# Design review: a minibinder for the BAR domain of Rho GTPase-activating protein 17

A lone leucine stands out among the largely charged and polar side chains of this site on the BAR domain of human Rho GTPase-activating protein 17. Nothing was measured: all structures and outcomes here were computed.

Target sequence: QTVGRAEKTEVLSEDLLQIERRLDTVRSICHHSHKRLVACFQGQHGTDAERRHKKLPLTALAQNMQEASTQLEDSLLGKMLETCGDAENQLALELSQHEVFVEKEIVDPLYGIAEVEIPNIQKQRKQLARLVLDWDSVRARWNQAHKSSGTNFQGLPSKIDTLKEEMDEAGNKVEQCKDQLAADMYNFMAKEGEYGKFFVTLLEAQADYHRKALAVLEKTLPEMRAHQDKWAE

Starting binder, 84 residues: GLDKIKDKFISKAEKKESLSEDEREEQIKLLKELFEKLKDSDEFSDDEYFKLAKKYALKIIDVTDNDEDFAHDLFVELVNYRLS

This is the structural model for those sequences.
């Protein structure tokens, strides 16, 4: 025993230390993923598809075409603008609905992991570090009081007893915080496998959106060609 | 009224920003200077010294991005310097 020498208290097992390092990595991945997904929507947020639809540049293009078509009645260009404008508006609607789905099912959950769930665990880890410092500080003070007591002091026993009580209290707080943190860390690890499902859902949503967008175009192009053919005759 | 209270909460939330990397580095540099002054000082009782060592380590935890091991290592260094 080295009386009067402080040592760093190790309160986390090696597997909990591994989970700790993994939390920071997963938080970073979820943080960047949700921000980059939102950037794909030009920074728009929210689950109001009608609001998103109104703000899309494609909607503005569709509206210009539709308005112009009413000014060019009985012409090829007017018919082309009407049909194309209707298609562009439907594409804008499909995109706005896609953005809402991705926001609700992928962006919001990733935000929750990165900005709420993991930070709450990391806050508890920070609190544990504070409690460990309290505990080690009292131990250092107790050790110093014992060292001074050994050199010729009759009045120190009550200080040593007081410090012992402080050490016990600080140790209890460390154990309580450690137990809660371990439970939270293990619970996070048990759920980690489910986080990969967001990326499957993202790709499925993208496939569905492109399928719907293609269907609009596959319907519209024959109508445009029919207009052209009719006027060429 | 209630609108003013809501404005205060929104303003307070908007002002709750993390330190920039430059500000964080400056705070750590200041804390390291206080650390060295404490080591060289003979004006503090043992209790005051250990409480200040704890205070500096806690502040490092606050200004670093979850580098609790670094802060704890500095605390142990301060304490062992005094105890040696």
């Amino acid at each position: 025993q080295t009386v009067g020498r402080a040592e760093k208290t190790e309160v986390l097992s090696e597997d909990l230390l591994q989970i700790e390092r993994r939390l920071d990595t997963v938080r970073s991945i979820c943080h960047h993923s949700h921000k980059r997904l939102v950037a794909c929507f030009q920074g728009q947020h929210g689950t109001d598809a009608e609001r998103r639809h109104k703000k899309l540049p494609l909607t503005a293009l569709a509206q210009n075409m539709q308005e112009a078509s009413t000014q060019l009645e009985d012409s090829l260009l007017g018919k082309m603008l009407e049909t194309c404008g209707d298609a562009e508006n439907q594409l804008a609607l499909e995109l706005s609905q896609h953005e809402v789905f991705v926001e609700k099912e992928i962006v919001d959950p990733l935000y929750g992991i990165a900005e709420v769930e993991i930070p709450n665990i990391q806050k508890q880890r920070k609190q544990l570090a504070r409690l460990v410092l309290d505990w080690d500080s009292v131990r250092a003070r107790w050790n110093q009081a014992h060292k001074s007591s050994g050199t010729n002091f009759q009045g120190l026993p009550s200080k040593i007893d007081t410090l012992k009580e402080e050490m016990d209290e600080a140790g209890n707080k460390v154990e309580q915080c450690k137990d809660q943190l371990a439970a939270d860390m293990y619970n996070f690890m048990a759920k980690e496998g489910e986080y990969g499902k967001f990326f499957v859902t993202l790709l499925e949503a993208q496939a569905d959106y492109h399928r719907k967008a293609l269907a609009v175009l596959e319907k519209t192009l024959p109508e445009m060609r029919a207009h052209q053919d009719k006027w060429a005759e | 009224g209630l609108d003013k209270i809501k404005d205060k909460f929104i303003s307070k939330a908007e002002k709750k920003e993390s330190l920039s990397e430059d500000e964080r580095e400056e705070q750590i540099k200041l804390l390291k200077e206080l650390f060295e002054k404490l080591k060289d000082s003979d004006e503090f009782s043992d209790d005051e010294y250990f409480k200040l060592a704890k205070k500096y380590a806690l502040k490092i935890i606050d200004v670093t991005d979850n580098d609790e091991d670094f802060a704890h290592d500095l605390f142990v260094e301060l304490v062992n310097y005094r105890l040696s």

That leucine, target L133, initially met binder K54, A57 and L58 from helix 3, and H72 and F75 from helix 4. Around it, binder carboxylates paired with target K8, R130, R141 and K159. Each variant was built on, and compared with, the best design so far, called the parent.

## 1. D47W and F75L

With D47W and F75L, predicted binding came out far weaker than for the parent. Binder D47 had formed salt bridges with target R141 and K159, while F75 lay against target L133, D136 and S137. The variant could not be placed reliably; losing the charge, the ring or both may have been responsible.

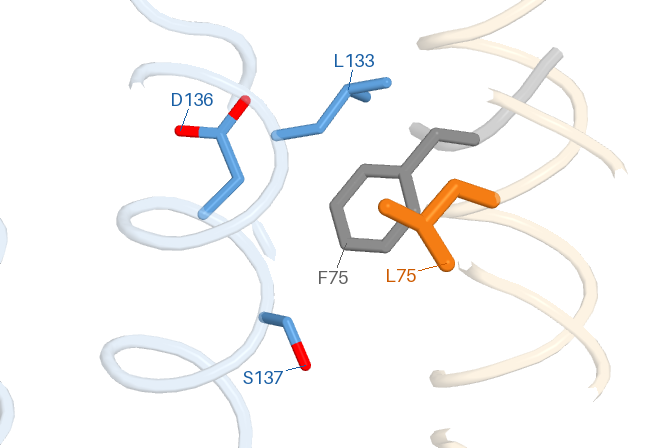
F75L beside target L133, D136 and S137, with the old side chain gray, the new one orange and target residues blue. The close-ups each come from a single predicted structure, whose polar contacts are dashed; the description keeps to bonds found in a majority of the models.

## 2. K51E and H72D

Against the parent, the K51E and H72D variant roughly tied on predicted affinity. On helix 3, K51E removed a positive charge near target R141, though the glutamate only grazed it. D72 still touched target K8 but traded a hydrogen bond to target D136 for like-charge proximity. The electrostatic changes may have cancelled.

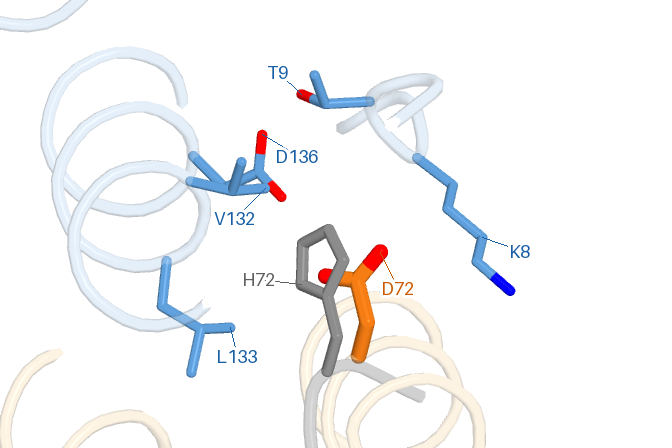
H72D with target K8, L133 and D136.

## 3. H72F and F75Q

Once H72F and F75Q were made, the binder was expected to grip far more loosely than the parent. No dependable pose emerged. Phenylalanine cannot reproduce histidine's hydrogen bond to target D136, and glutamine offers target L133 less nonpolar surface than F75 did, so either mutation could have hurt.

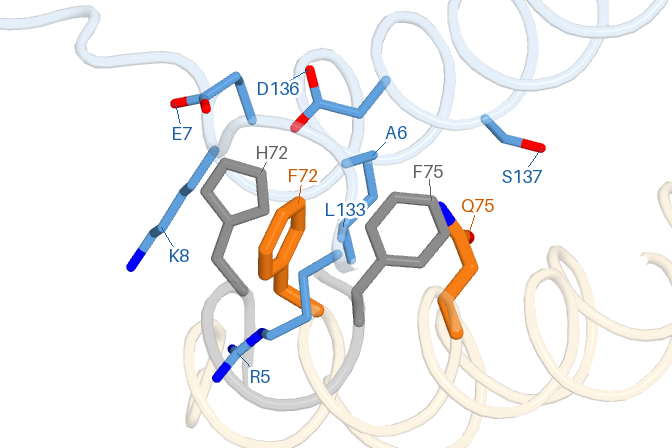
H72F and F75Q with target K8, L133, D136 and S137.

## 4. F50W and F75H

For predicted binding, F50W with F75H was probably detrimental. F50, on helix 3, had rested against target A140, R141 and Q144. Tryptophan may have been too bulky there, or histidine too polar beside target L133, but the new side chains' positions were uncertain.

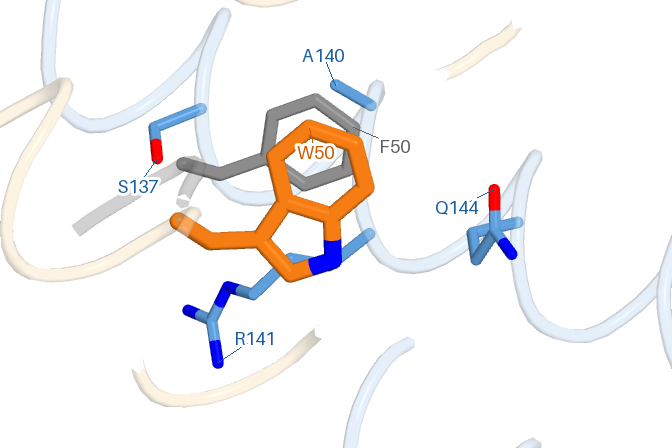
F50W with target S137, A140, R141 and Q144.

## 5. I61E and N80W

With I61E and N80W, modelled binding came out far weaker than for the parent. I61, on helix 3, had packed against target K126 and A129; N80, on helix 4, had hydrogen-bonded to the backbone of target A6. Charging a packing position and losing that amide were both plausible costs, though no trustworthy complex was available to distinguish them.

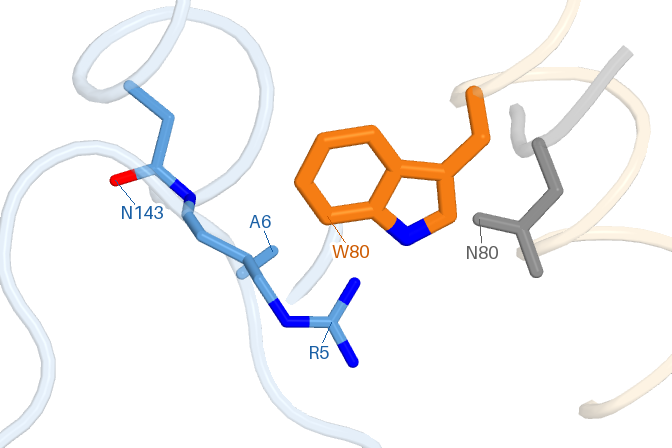
N80W with target R5, A6 and N143.

## 6. N66K and D67P

Against the parent, the N66K and D67P variant won on predicted affinity by a wide margin. In the loop before helix 4, N66 had brushed target K126, whereas K66 brushed target D24. At the start of that helix, D67 had lacked a steady partner, while P67 packed against target E20. Binder D62 gained a backbone hydrogen bond to target K126, although D69 lost its salt bridge to target K8.

A more positive binder surface plausibly suited the acidic target E20 and D24, and proline may have stiffened the helix start. Neither mutation was isolated, and both were carried forward.

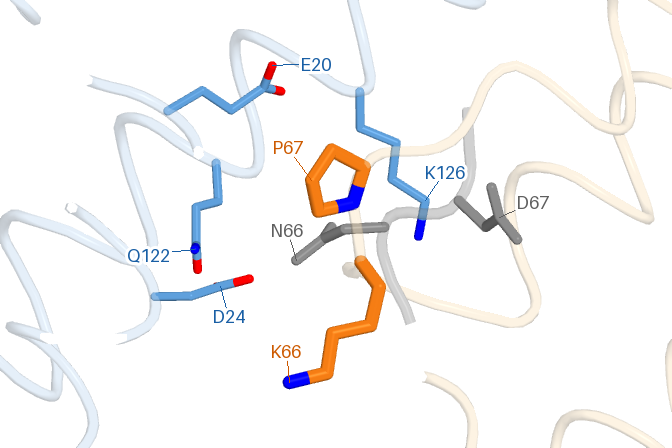
N66K and D67P with target E20, D24 and K126.

## 7. A13I and H72I

Once A13I and H72I were made, the binder was expected to hold about as tightly as the parent. Position 13, on helix 1, stayed off the interface. H72 had touched target A6 and hydrogen-bonded to target D136; in a shifted pose, I72 met target A129 and V132 instead. Nonpolar packing may have compensated for the bond. The parent was retained.

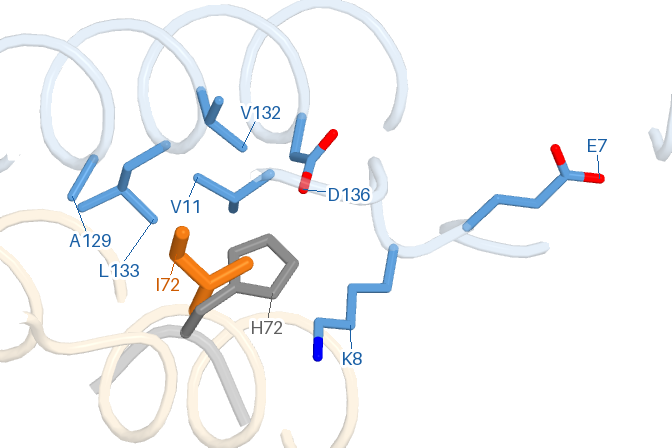
H72I with target A129, V132, L133 and D136.

## 8. D47Q and D69M

For computed binding, D47Q with D69M was detrimental. Neutral Q47 only skimmed target R141 and K159, giving up both salt bridges. On helix 4, M69 removed a like charge near target E7 and reached target V11, but binder F50 and L58 lost packing. The missing charge pairs seemed the likelier cost, although D47Q was not tested alone.

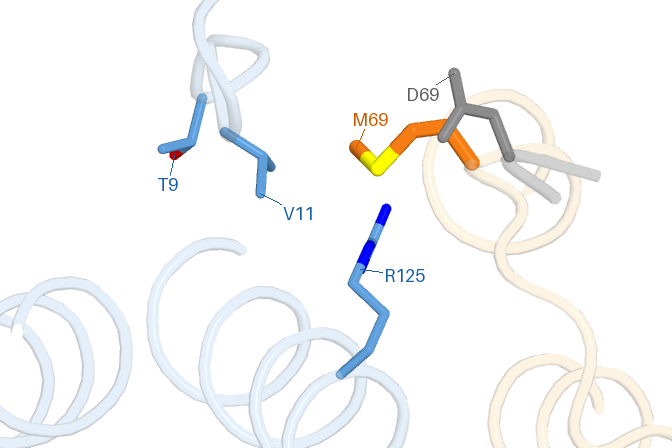
D69M with target T9, V11 and R125.

## 9. K51E and V76Y

With K51E and V76Y, predicted binding came out far weaker than for the parent. K51 had no steady partner in this parent, while V76, on helix 4, touched target R5. The variant's placement was unresolved. Since K51E had been tolerated in variant 2, suspicion fell on tyrosine, perhaps too large to sit against the target's N-terminal loop.

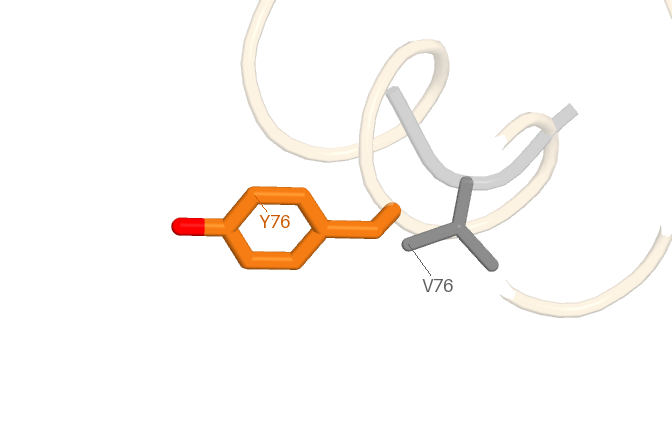
V76Y, with the parent binder laid onto the variant's pose.

## 10. D62Q and H72W

Against the parent, the D62Q and H72W variant lost heavily on predicted affinity. D62, on helix 3, had formed a salt bridge with target R130, which glutamine cannot do. Tryptophan may also have crowded the spot where H72 bonded to target D136. Without a credible pose, both explanations remained conjecture.

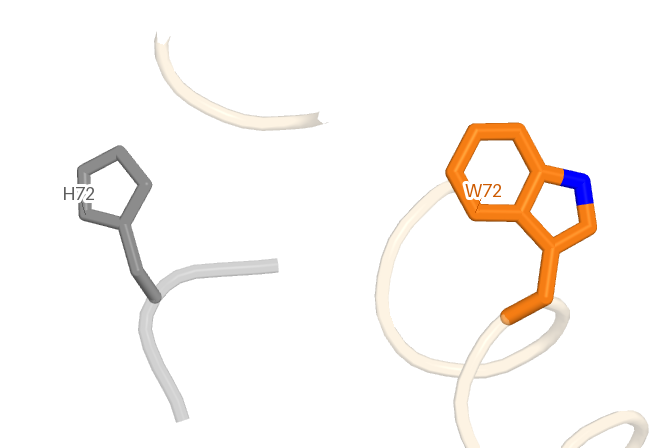
H72W, with the parent binder superimposed on the variant's pose.

## 11. L58V and D62I

Once L58V and D62I were made, the modelled grip was looser than the parent's. L58 had packed against target R130 and L133, which the shorter valine scarcely reached. I62 lost both the salt bridge to target R130 and the backbone hydrogen bond to target K126. The pose shifted, and a new pairing of binder K66 with target D24 apparently failed to compensate.

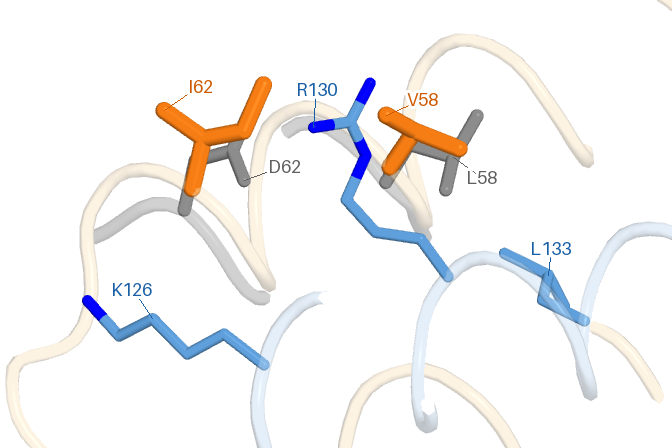
L58V and D62I with target K126, R130 and L133.

## 12. T64G and V76I

For predicted binding, T64G with V76I was slightly beneficial. Loop position 64 kept its backbone hydrogen bond to target K126, which needs no side chain. As the pose shifted, position 76 moved from target R5 to K8, and binder K66 and D69 formed salt bridges with target D24 and K8, respectively. Binder D62 and D65 lost their bonds to target K126.

Glycine's flexibility or isoleucine's extra reach may have improved the fit. Both mutations entered the parent.

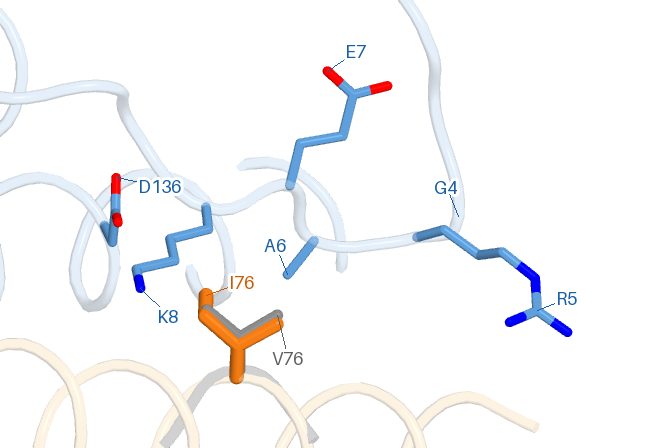
V76I with target R5, A6, K8 and D136.

## 13. P67Y and D69W

With P67Y and D69W, computed binding came out far weaker than for the parent. P67 had lightly touched target K126; tyrosine found no steady partner. W69 exchanged the salt bridge to target K8 for packing against target L12, L17 and E20. Binder D47, L58 and G64 lost contacts, while binder I5 and K6 reached target residues outside the site, suggesting that the new packing came at the original interface's expense.

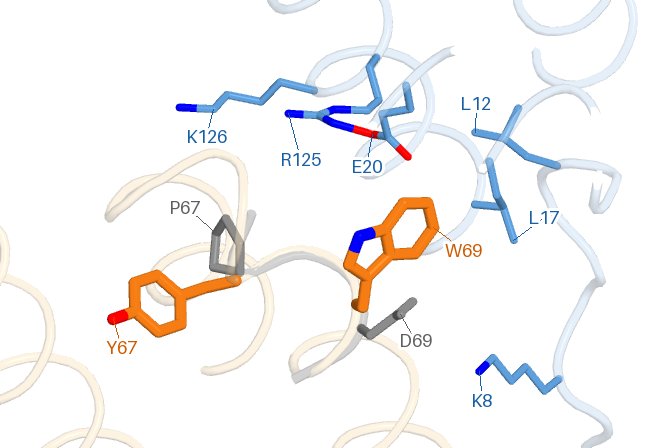
P67Y and D69W with target K8, L12, L17, E20 and K126.

## 14. K12I and K51E

Against the parent, the K12I and K51E variant was about level on predicted affinity. Position 12, on helix 1, had no steady target contact before or after. Unlike the lysine it replaced, E51 formed a hydrogen bond to target S137 and a salt bridge to target R141. These favorable-looking contacts did not explain the tie, and the parent stayed unchanged.

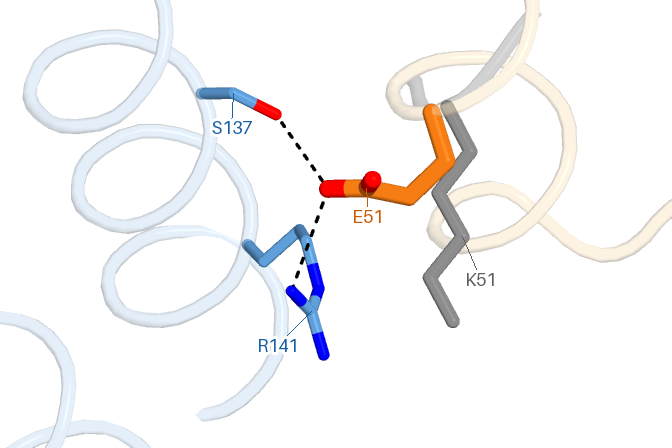
K51E with target S137 and R141.

## 15. I61F and K66Y

Once I61F and K66Y were made, the expected grip was about as tight as the parent's. F61 kept isoleucine's contacts with target A129 and R130 and added target K126. Y66 gave up salt bridges to target E20 and D24 for broader packing and a hydrogen bond to target R125, while binder A57 and F75 slipped off target L133. Gains and losses may have balanced, and neither mutation was kept.

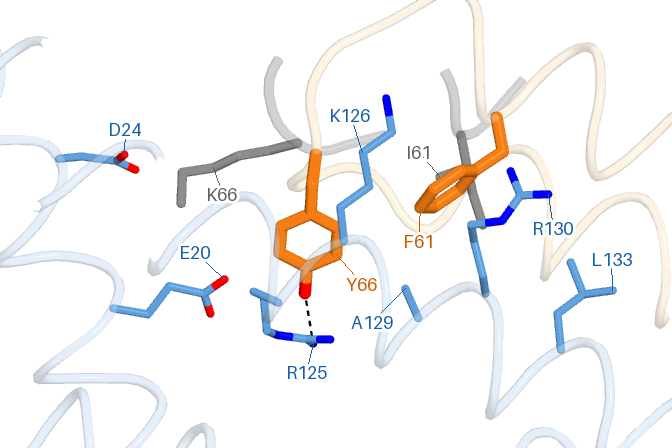
I61F and K66Y with target E20, D24, R125, K126 and A129.

## 16. K51E and L58K

For modelled binding, K51E with L58K was slightly beneficial. E51 made only glancing contact with target R141. K58 gave up leucine's contact with target L133 but still lay along target R130 and added a salt bridge to target D134. Binder D46 lost its hold on target Q144.

Lysine's long stem and charged tip plausibly suited this border between nonpolar and acidic surface. The earlier ties involving K51E pointed toward L58K without isolating it, and both mutations were carried forward.

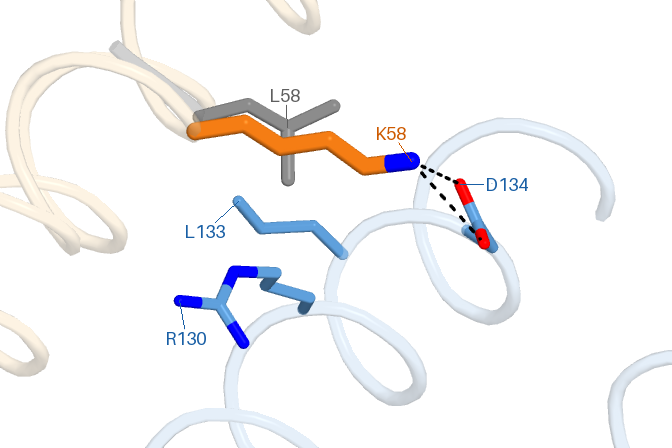
L58K with target R130, L133 and D134.

## 17. G64T and I76V

With G64T and I76V, predicted binding came out weaker than for the parent. T64 preserved the backbone bond to target K126. V76 still touched target K8 but no longer target A6, against which binder N80 also stopped packing. This reversal of variant 12 supported keeping G64 and I76 together, perhaps for their fuller contact with the target's N-terminal loop.

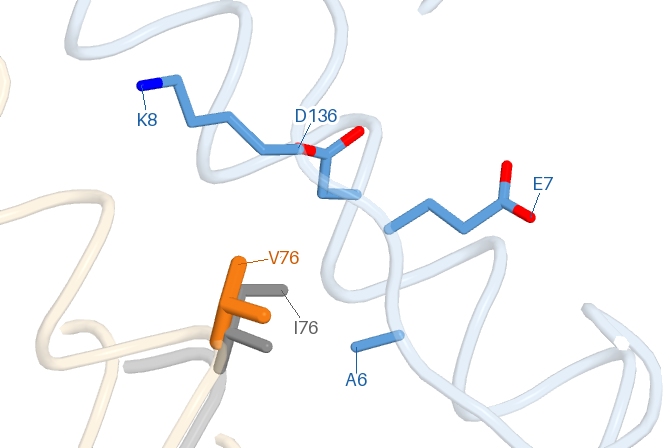
I76V with target A6, E7, K8 and D136.

## The resulting design and what the target favors

Variant 16 was the best design, carrying K51E, L58K, T64G, N66K, D67P and V76I. Its predicted binding was far better than the starting binder's, with moderate confidence in the modelled interface.

Final sequence: GLDKIKDKFISKAEKKESLSEDEREEQIKLLKELFEKLKDSDEFSDDEYFELAKKYAKKIIDVGDKPEDFAHDLFIELVNYRLS

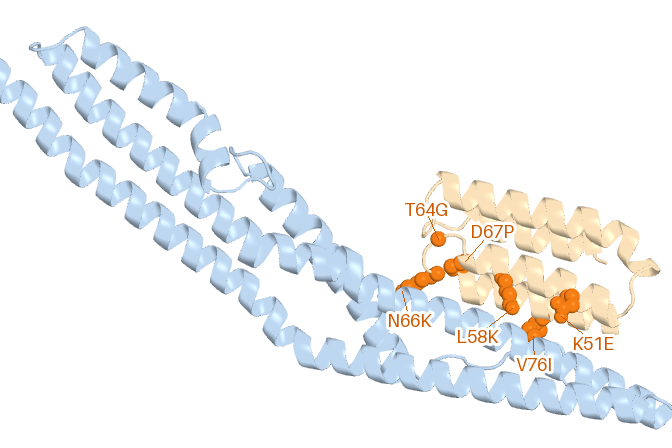
The whole final complex, with the target pale blue, the binder pale orange and side chains that differ from the start as orange spheres.

The predictions favored covering target L133 with binder A57, I61, H72, F75 and the stem of K54, flanked by F50 against target A140 and R141. Around that center, they favored complementary charges: acids at binder 47 for target R141 and K159, at 62 for target R130, and at 69 and 73 for target K8, with lysines at 54 and 58 for target D134.

The largest predicted gain came from binder K66 and P67 together, near target E20 and D24. Binder G64 held target K126 through the backbone, while a medium-sized aliphatic residue at 76 and an amide at 80 suited the target's N-terminal loop.

The predictions argued against removing the charge at binder 47 or 62, replacing F75, or placing larger aromatics at 67, 69, 72, 76 or 80, although position 72 tolerated aspartate and isoleucine. Because every variant carried two mutations, each of these single-position preferences remained an inference.